Side-chain substitutions in a minibinder against an Lsr2 family protein

The target was an Lsr2 family protein from Microbacteriaceae. Its modelled binding site was rich in acidic residues and comprised a loop, the short strand following it and a helical stretch. All structures and binding effects described here were computed, and none was measured.

Target sequence: MARKVVTTLVDDIDGTQIEEGQGETVPFALDGVNYEIDLSDDNAAKLRTALEDYVDKGRRVGRATTGKGAPRRSAGSAPKQDLSAAREWLREHGHKVSERGRISADLLEEYRAATS

Starting sequence of the 93-residue minibinder: SEEAMRELREYLRRFRAALRKKYDLFVGLIREYVRQMRAALAEAARAGDPARFRDDAAMYGRRMLREYGYFRQSVGRLLRALRRFLERLAAAQ

The target's loop and strand ran from Glu19 to Glu24, and the helical stretch from Asp41 to Lys57. The binder met this surface with two helices. Each candidate was made from the best design up to that point, called the baseline, and was compared with it.

Leu78→Tyr, in binder helix 2, ranked worse than the starting design. The leucine had rested against Gly21 of the target loop, whereas the candidate could not be placed reliably on the target. The aromatic ring may have been too bulky there, although no dependable contacts were available to confirm this.

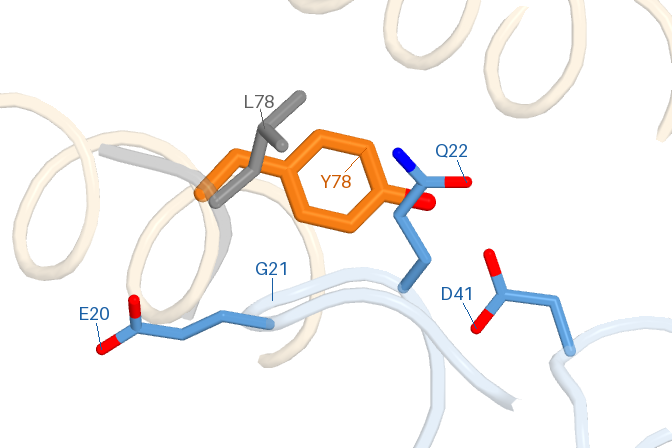
Leu78→Tyr laid onto the earlier pose beside target Glu20, Gly21, Gln22 and Asp41, with the old side chain in gray, the new one in orange and target residues in blue. Throughout, dashed lines are the polar contacts of just the one model drawn; the text follows the consensus of the predictions, so the two can differ.

Lys21→His/Tyr68→Ile was predicted to bind more tightly and became the baseline. In helix 1, Lys21 had only grazed target Asp42, while His21 formed a hydrogen bond with it. Position 68, in helix 2, made no lasting target contact with either side chain. The hydrogen bond plausibly helped, but the binder also shifted on the target, and the effects of the substitutions could not be separated.

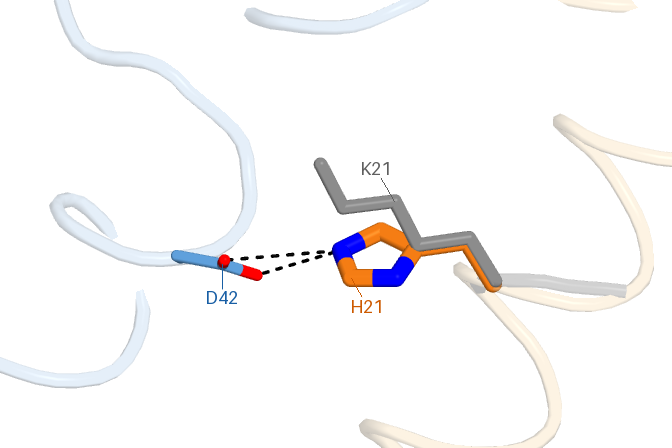
Lys21→His beside target Asp42.

Gly61→Ala/Leu82→Arg ranked better and was carried forward. Neither helix 2 position engaged the target steadily before or after, but binder Arg14 recovered the salt bridge to target Glu19 seen in the starting design. Any benefit was probably indirect, since alanine favors a helix more than glycine does and arginine adds positive charge to a binder facing an acidic site.

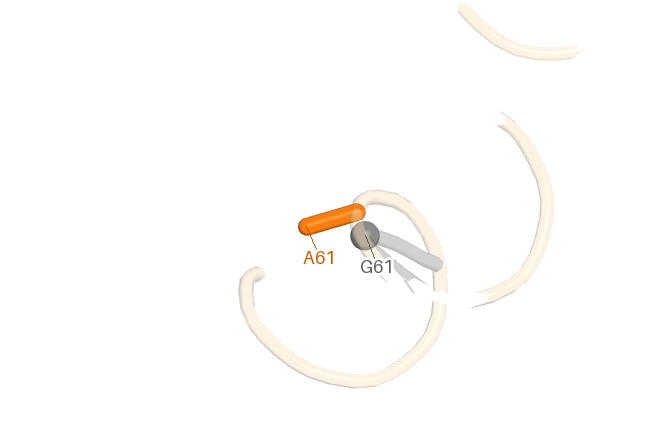
Gly61→Ala, with no target residue near enough to be drawn.

Ala18→Met/Leu78→Gln was a poorer predicted binder and was set aside. In helix 1, Met18 kept the alanine's contact with target Gln22 and also reached Glu19. Leu78 had by then only brushed target Glu20 and Gly21, whereas Gln78 lay against Gly21 and hydrogen-bonded to Gln22. These added contacts did not explain the loss.

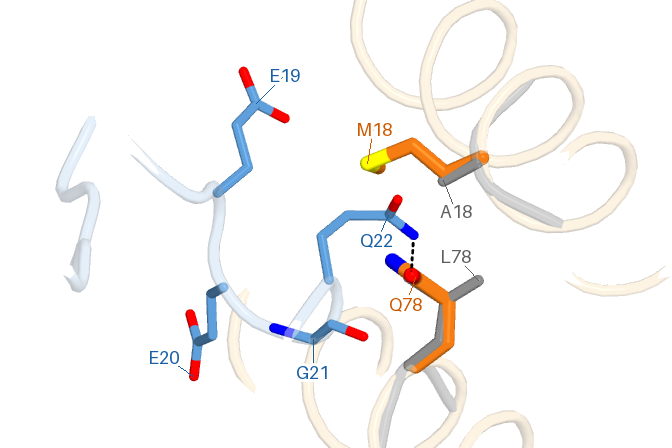
Ala18→Met/Leu78→Gln along target Glu19 to Gln22, with the old binder laid onto the new pose.

His21→Lys/Ser74→His ranked far worse. Lys21 replaced the hydrogen bond to target Asp42 with a salt bridge. In helix 2, Ser74 had lightly touched target Gly21 and Asp41, while His74 hydrogen-bonded to Glu24. Nearby, binder Arg77 lost its hydrogen bond to the backbone of target Gly23 and its packing against Glu24, suggesting that the larger residue at 74 had displaced a useful neighbor.

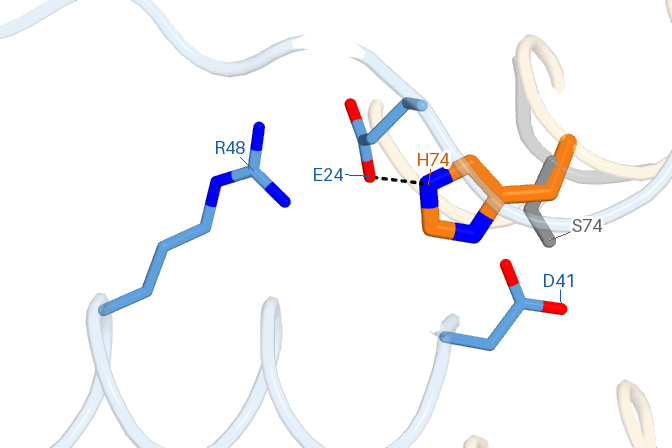
Ser74→His among target Glu24, Asp41 and Arg48.

Leu29→Ile/Arg88→Glu produced a large predicted loss. Leu29, in helix 1, had skimmed target Ala45 and Thr49, but the binder moved, setting Ile29 against target Val33 and Tyr35 and separating binder Met59 from target Asp56. In helix 2, Glu88 gave up the arginine's salt bridge to target Glu20. Repulsion between these glutamates may have encouraged the movement, as may the branched shape of isoleucine.

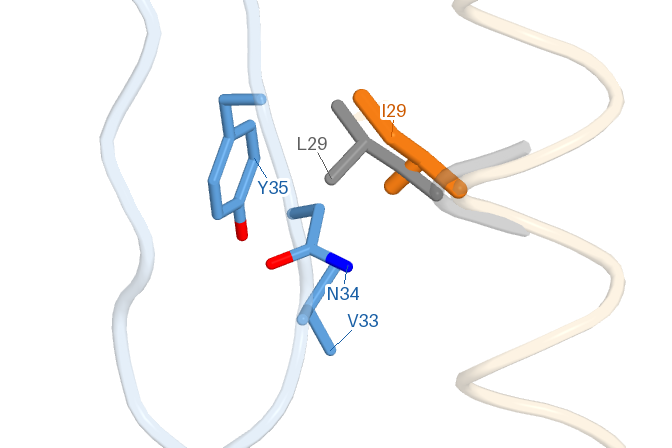
Leu29→Ile near target Val33, Asn34 and Tyr35, with the old binder laid onto the new pose.

Lys22→Ile/Arg66→Asp was predicted to bind much more weakly. Lys22, in helix 1, had linked two parts of the target through a hydrogen bond to the Gly21 backbone and a salt bridge to Asp41. Arg66, in helix 2, had paired with target Asp56. Neither replacement could supply those interactions, which may be why no reliable binding arrangement emerged.

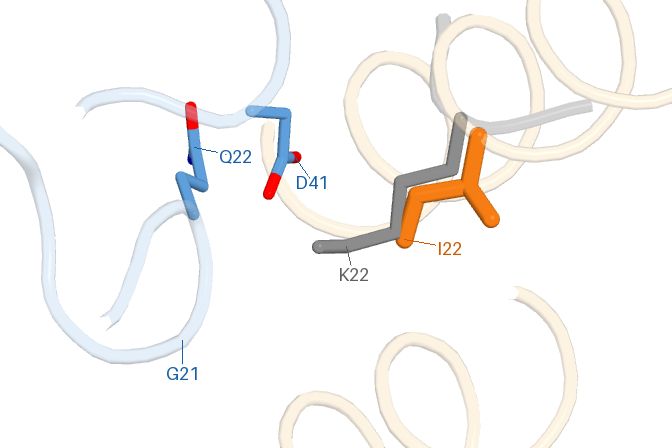
Lys22→Ile laid onto the earlier pose beside target Gly21, Gln22 and Asp41.

Gly28→Ala ranked about the same, and the baseline was kept. Neither residue at this helix 1 position made steady contact with the target, consistent with the lack of effect.

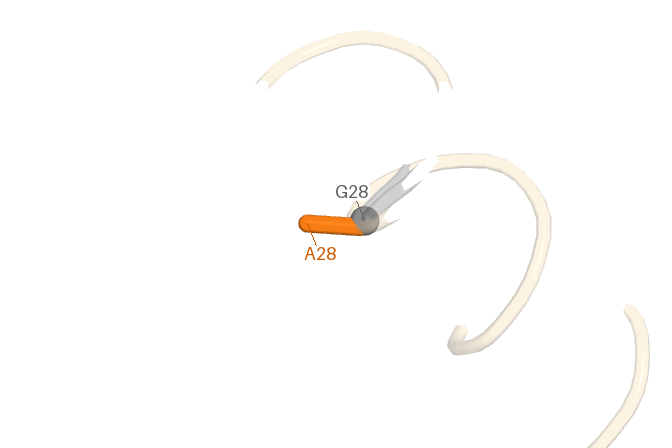
Gly28→Ala, with the old binder laid onto the new pose and no target residue near enough to be drawn.

Lys22→His/Arg88→Val was a far poorer predicted binder. It removed the side chain that bridged target Gly21 and Asp41 and the one that paired with Glu20, and its placement became uncertain. Histidine is shorter than lysine and mostly uncharged, and valine is nonpolar, so the loss of reach and positive charge was a likely cause.

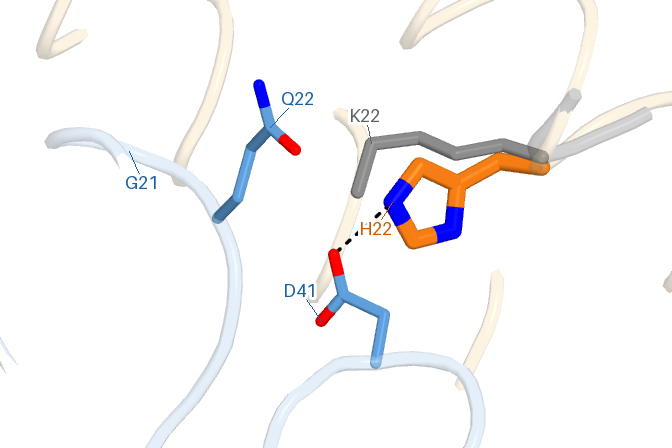
Lys22→His beside target Gly21, Gln22 and Asp41.

Lys22→Glu/Leu25→Met also ranked far worse and yielded no trustworthy complex. A negative charge now occupied the position that had paired with target Asp41. One helical turn away, methionine replaced a leucine that had nestled against target Asp41 and Ala45. Every candidate lacking Lys22 had lost a reliable placement, which pointed to that lysine, although it was never changed alone.

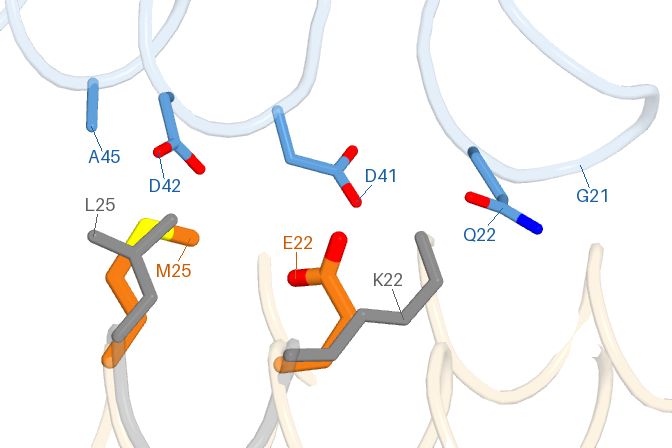
Lys22→Glu/Leu25→Met laid onto the earlier pose near target Gly21, Gln22, Asp41, Asp42 and Ala45.

Tyr33→Lys gave a predicted gain and became the new baseline. The helix 1 tyrosine had lain against target Glu52 and hydrogen-bonded to it, whereas the lysine formed a salt bridge with it. As this was the only substitution, the result suggested that a charged partner suited Glu52 better than an aromatic one. The gain came even though binder Glu67 now sat close to the like charge of Glu52.

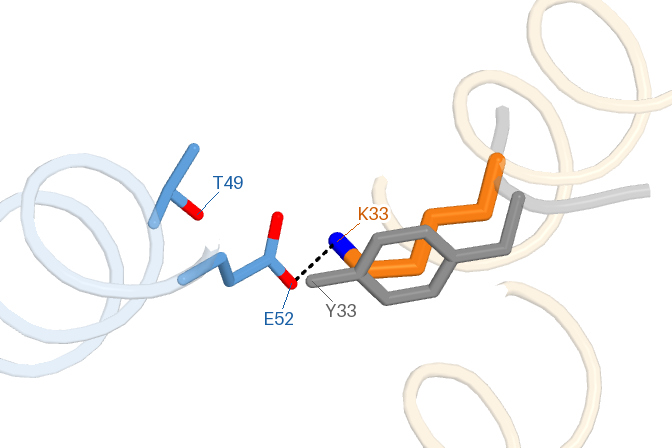
Tyr33→Lys beside target Thr49 and Glu52.

Ile68→Pro/Arg82→Leu was predicted to bind far more weakly. Neither position held a steady target contact before or after, yet binder Arg63 lost its salt bridge to target Glu52. Proline cannot donate a backbone hydrogen bond and probably disturbed helix 2, though removing the charge at 82 may also have mattered.

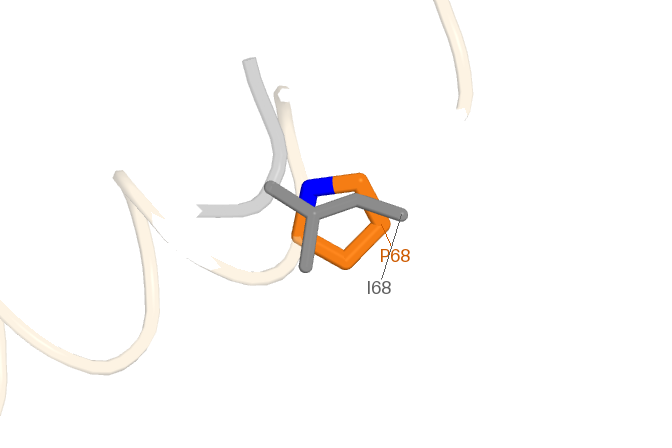
Ile68→Pro, with no target residue near enough to be drawn.

Leu25→Arg/Met59→Arg ranked worse. Arg25 stayed against target Asp41 and gained packing and a salt bridge with Asp42, but lost the leucine's contact with Ala45. In helix 2, Arg59 kept the methionine's contact with target Asp56 while bringing a positive charge near target Lys57. That repulsion, or the lost nonpolar contact, may have outweighed the new salt bridge.

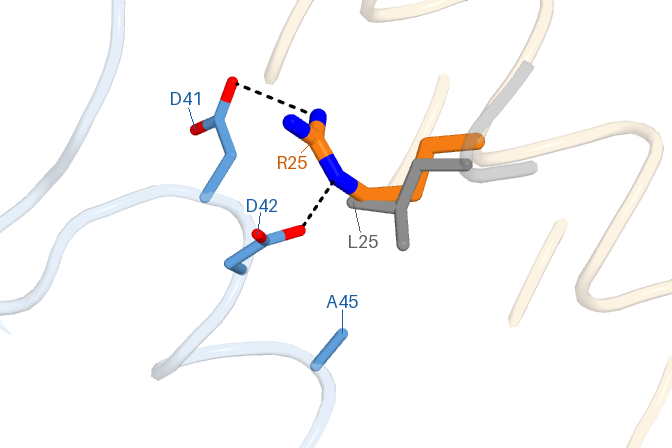
Leu25→Arg beside target Asp41, Asp42 and Ala45.

Arg66→Asp/Ala81→Tyr brought a predicted loss. Asp66 no longer engaged the target, forfeiting the salt bridge to Asp56. Further along helix 2, Tyr81 rested on target Glu20 as the alanine had, but binder Arg84 and Arg88 both lost their salt bridges to that glutamate. The large ring may have blocked their access to it.

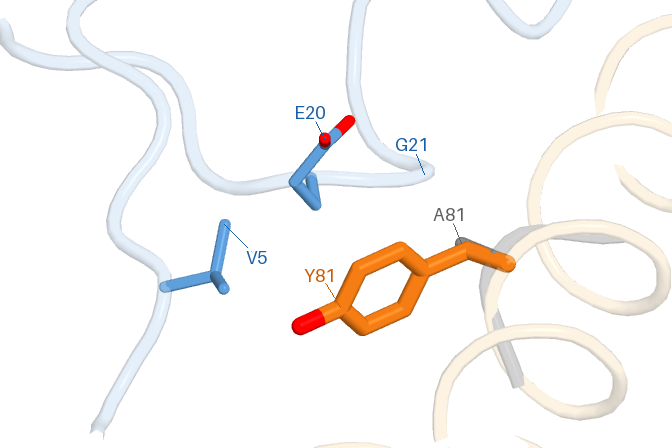
Ala81→Tyr near target Val5, Glu20 and Gly21, with the old binder laid onto the new pose.

Leu25→His/Ser74→Gln was a much poorer predicted binder. His25 remained against target Asp41 and hydrogen-bonded to Asp42 but left Ala45, while Gln74 exchanged the serine's light contacts for packing and a hydrogen bond with target Glu24. The binder shifted, separating its Ala18 from target Gln22 and breaking the bond from its His21 to Asp42. Binder Arg14 switched from target Glu19 to Glu20 and approached the like charge of target Lys4, which paired with binder Glu10. The new interactions apparently did not compensate for those displaced.

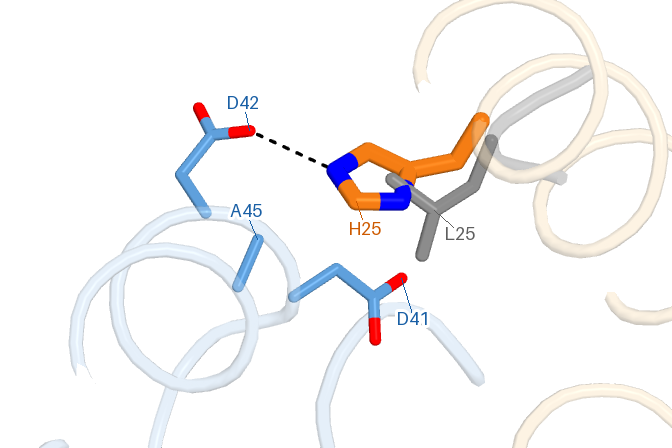
Leu25→His near target Asp41, Asp42 and Ala45, with the old binder laid onto the new pose.

Ser74→Tyr/Arg88→Leu ranked far worse. Tyr74 hydrogen-bonded to the backbone of target Gly21, which the serine had only brushed, and Leu88 lost the salt bridge to Glu20. The binder again moved, with its Arg14 passing from target Glu19 to Glu20, its Ala18 from Gln22 to Gly21, and its His21 from Asp42 to Gln22. Every larger residue at 74 had accompanied a large predicted loss, suggesting limited room, though each came with a second substitution.

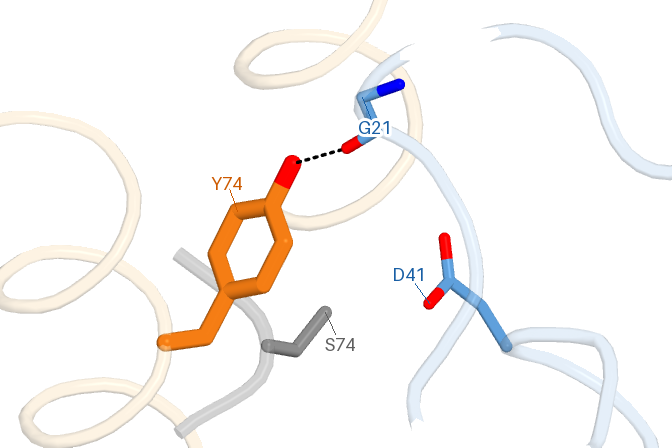
Ser74→Tyr beside target Gly21 and Asp41.

The best design overall carried Lys21→His/Tyr33→Lys/Gly61→Ala/Tyr68→Ile/Leu82→Arg. It ranked far better than the starting design, and its interface was predicted with confidence.

Final sequence: SEEAMRELREYLRRFRAALRHKYDLFVGLIREKVRQMRAALAEAARAGDPARFRDDAAMYARRMLREIGYFRQSVGRLLRARRRFLERLAAAQ

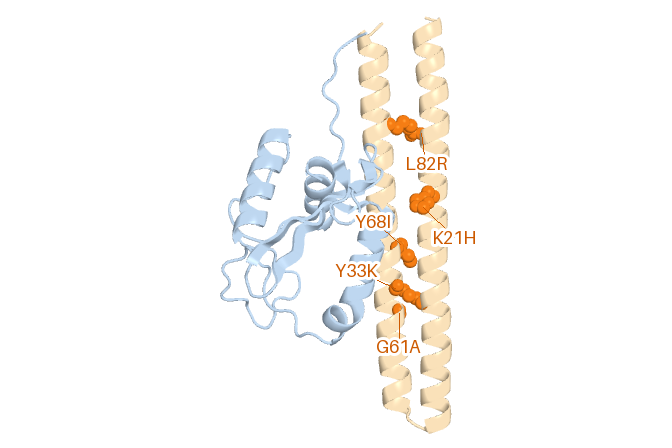
The whole final complex, with the target in pale blue, the binder in pale orange and the side chains that differ from the start as orange spheres.

Taken together, the predictions favored long, positively charged binder side chains placed opposite particular target acids. At the loop and strand, Arg14 met Glu19, Arg84 and Arg88 met Glu20, and Arg77 met Glu24. Along the helical stretch, Lys33 met Glu52, Arg63 spanned Glu52, Asp53 and Asp56, and Arg66 met Asp56. Binder Lys22 appeared especially important in joining target Gly21 to Asp41, with His21 alongside as a hydrogen-bond partner for Asp42. Packing came from binder Leu25 and Leu29 around target Ala45, Met59 on Asp56 and Tyr70 on Arg48. Small residues were favored at binder positions 18, 74 and 81, and leucine over tyrosine or glutamine at 78, although most of these preferences rested on paired substitutions. The predictions argued against removing the charges at binder positions 22, 66 and 88, placing a positive charge beside target Lys57, putting proline within helix 2, and adding bulk that made new contacts at the expense of existing ones.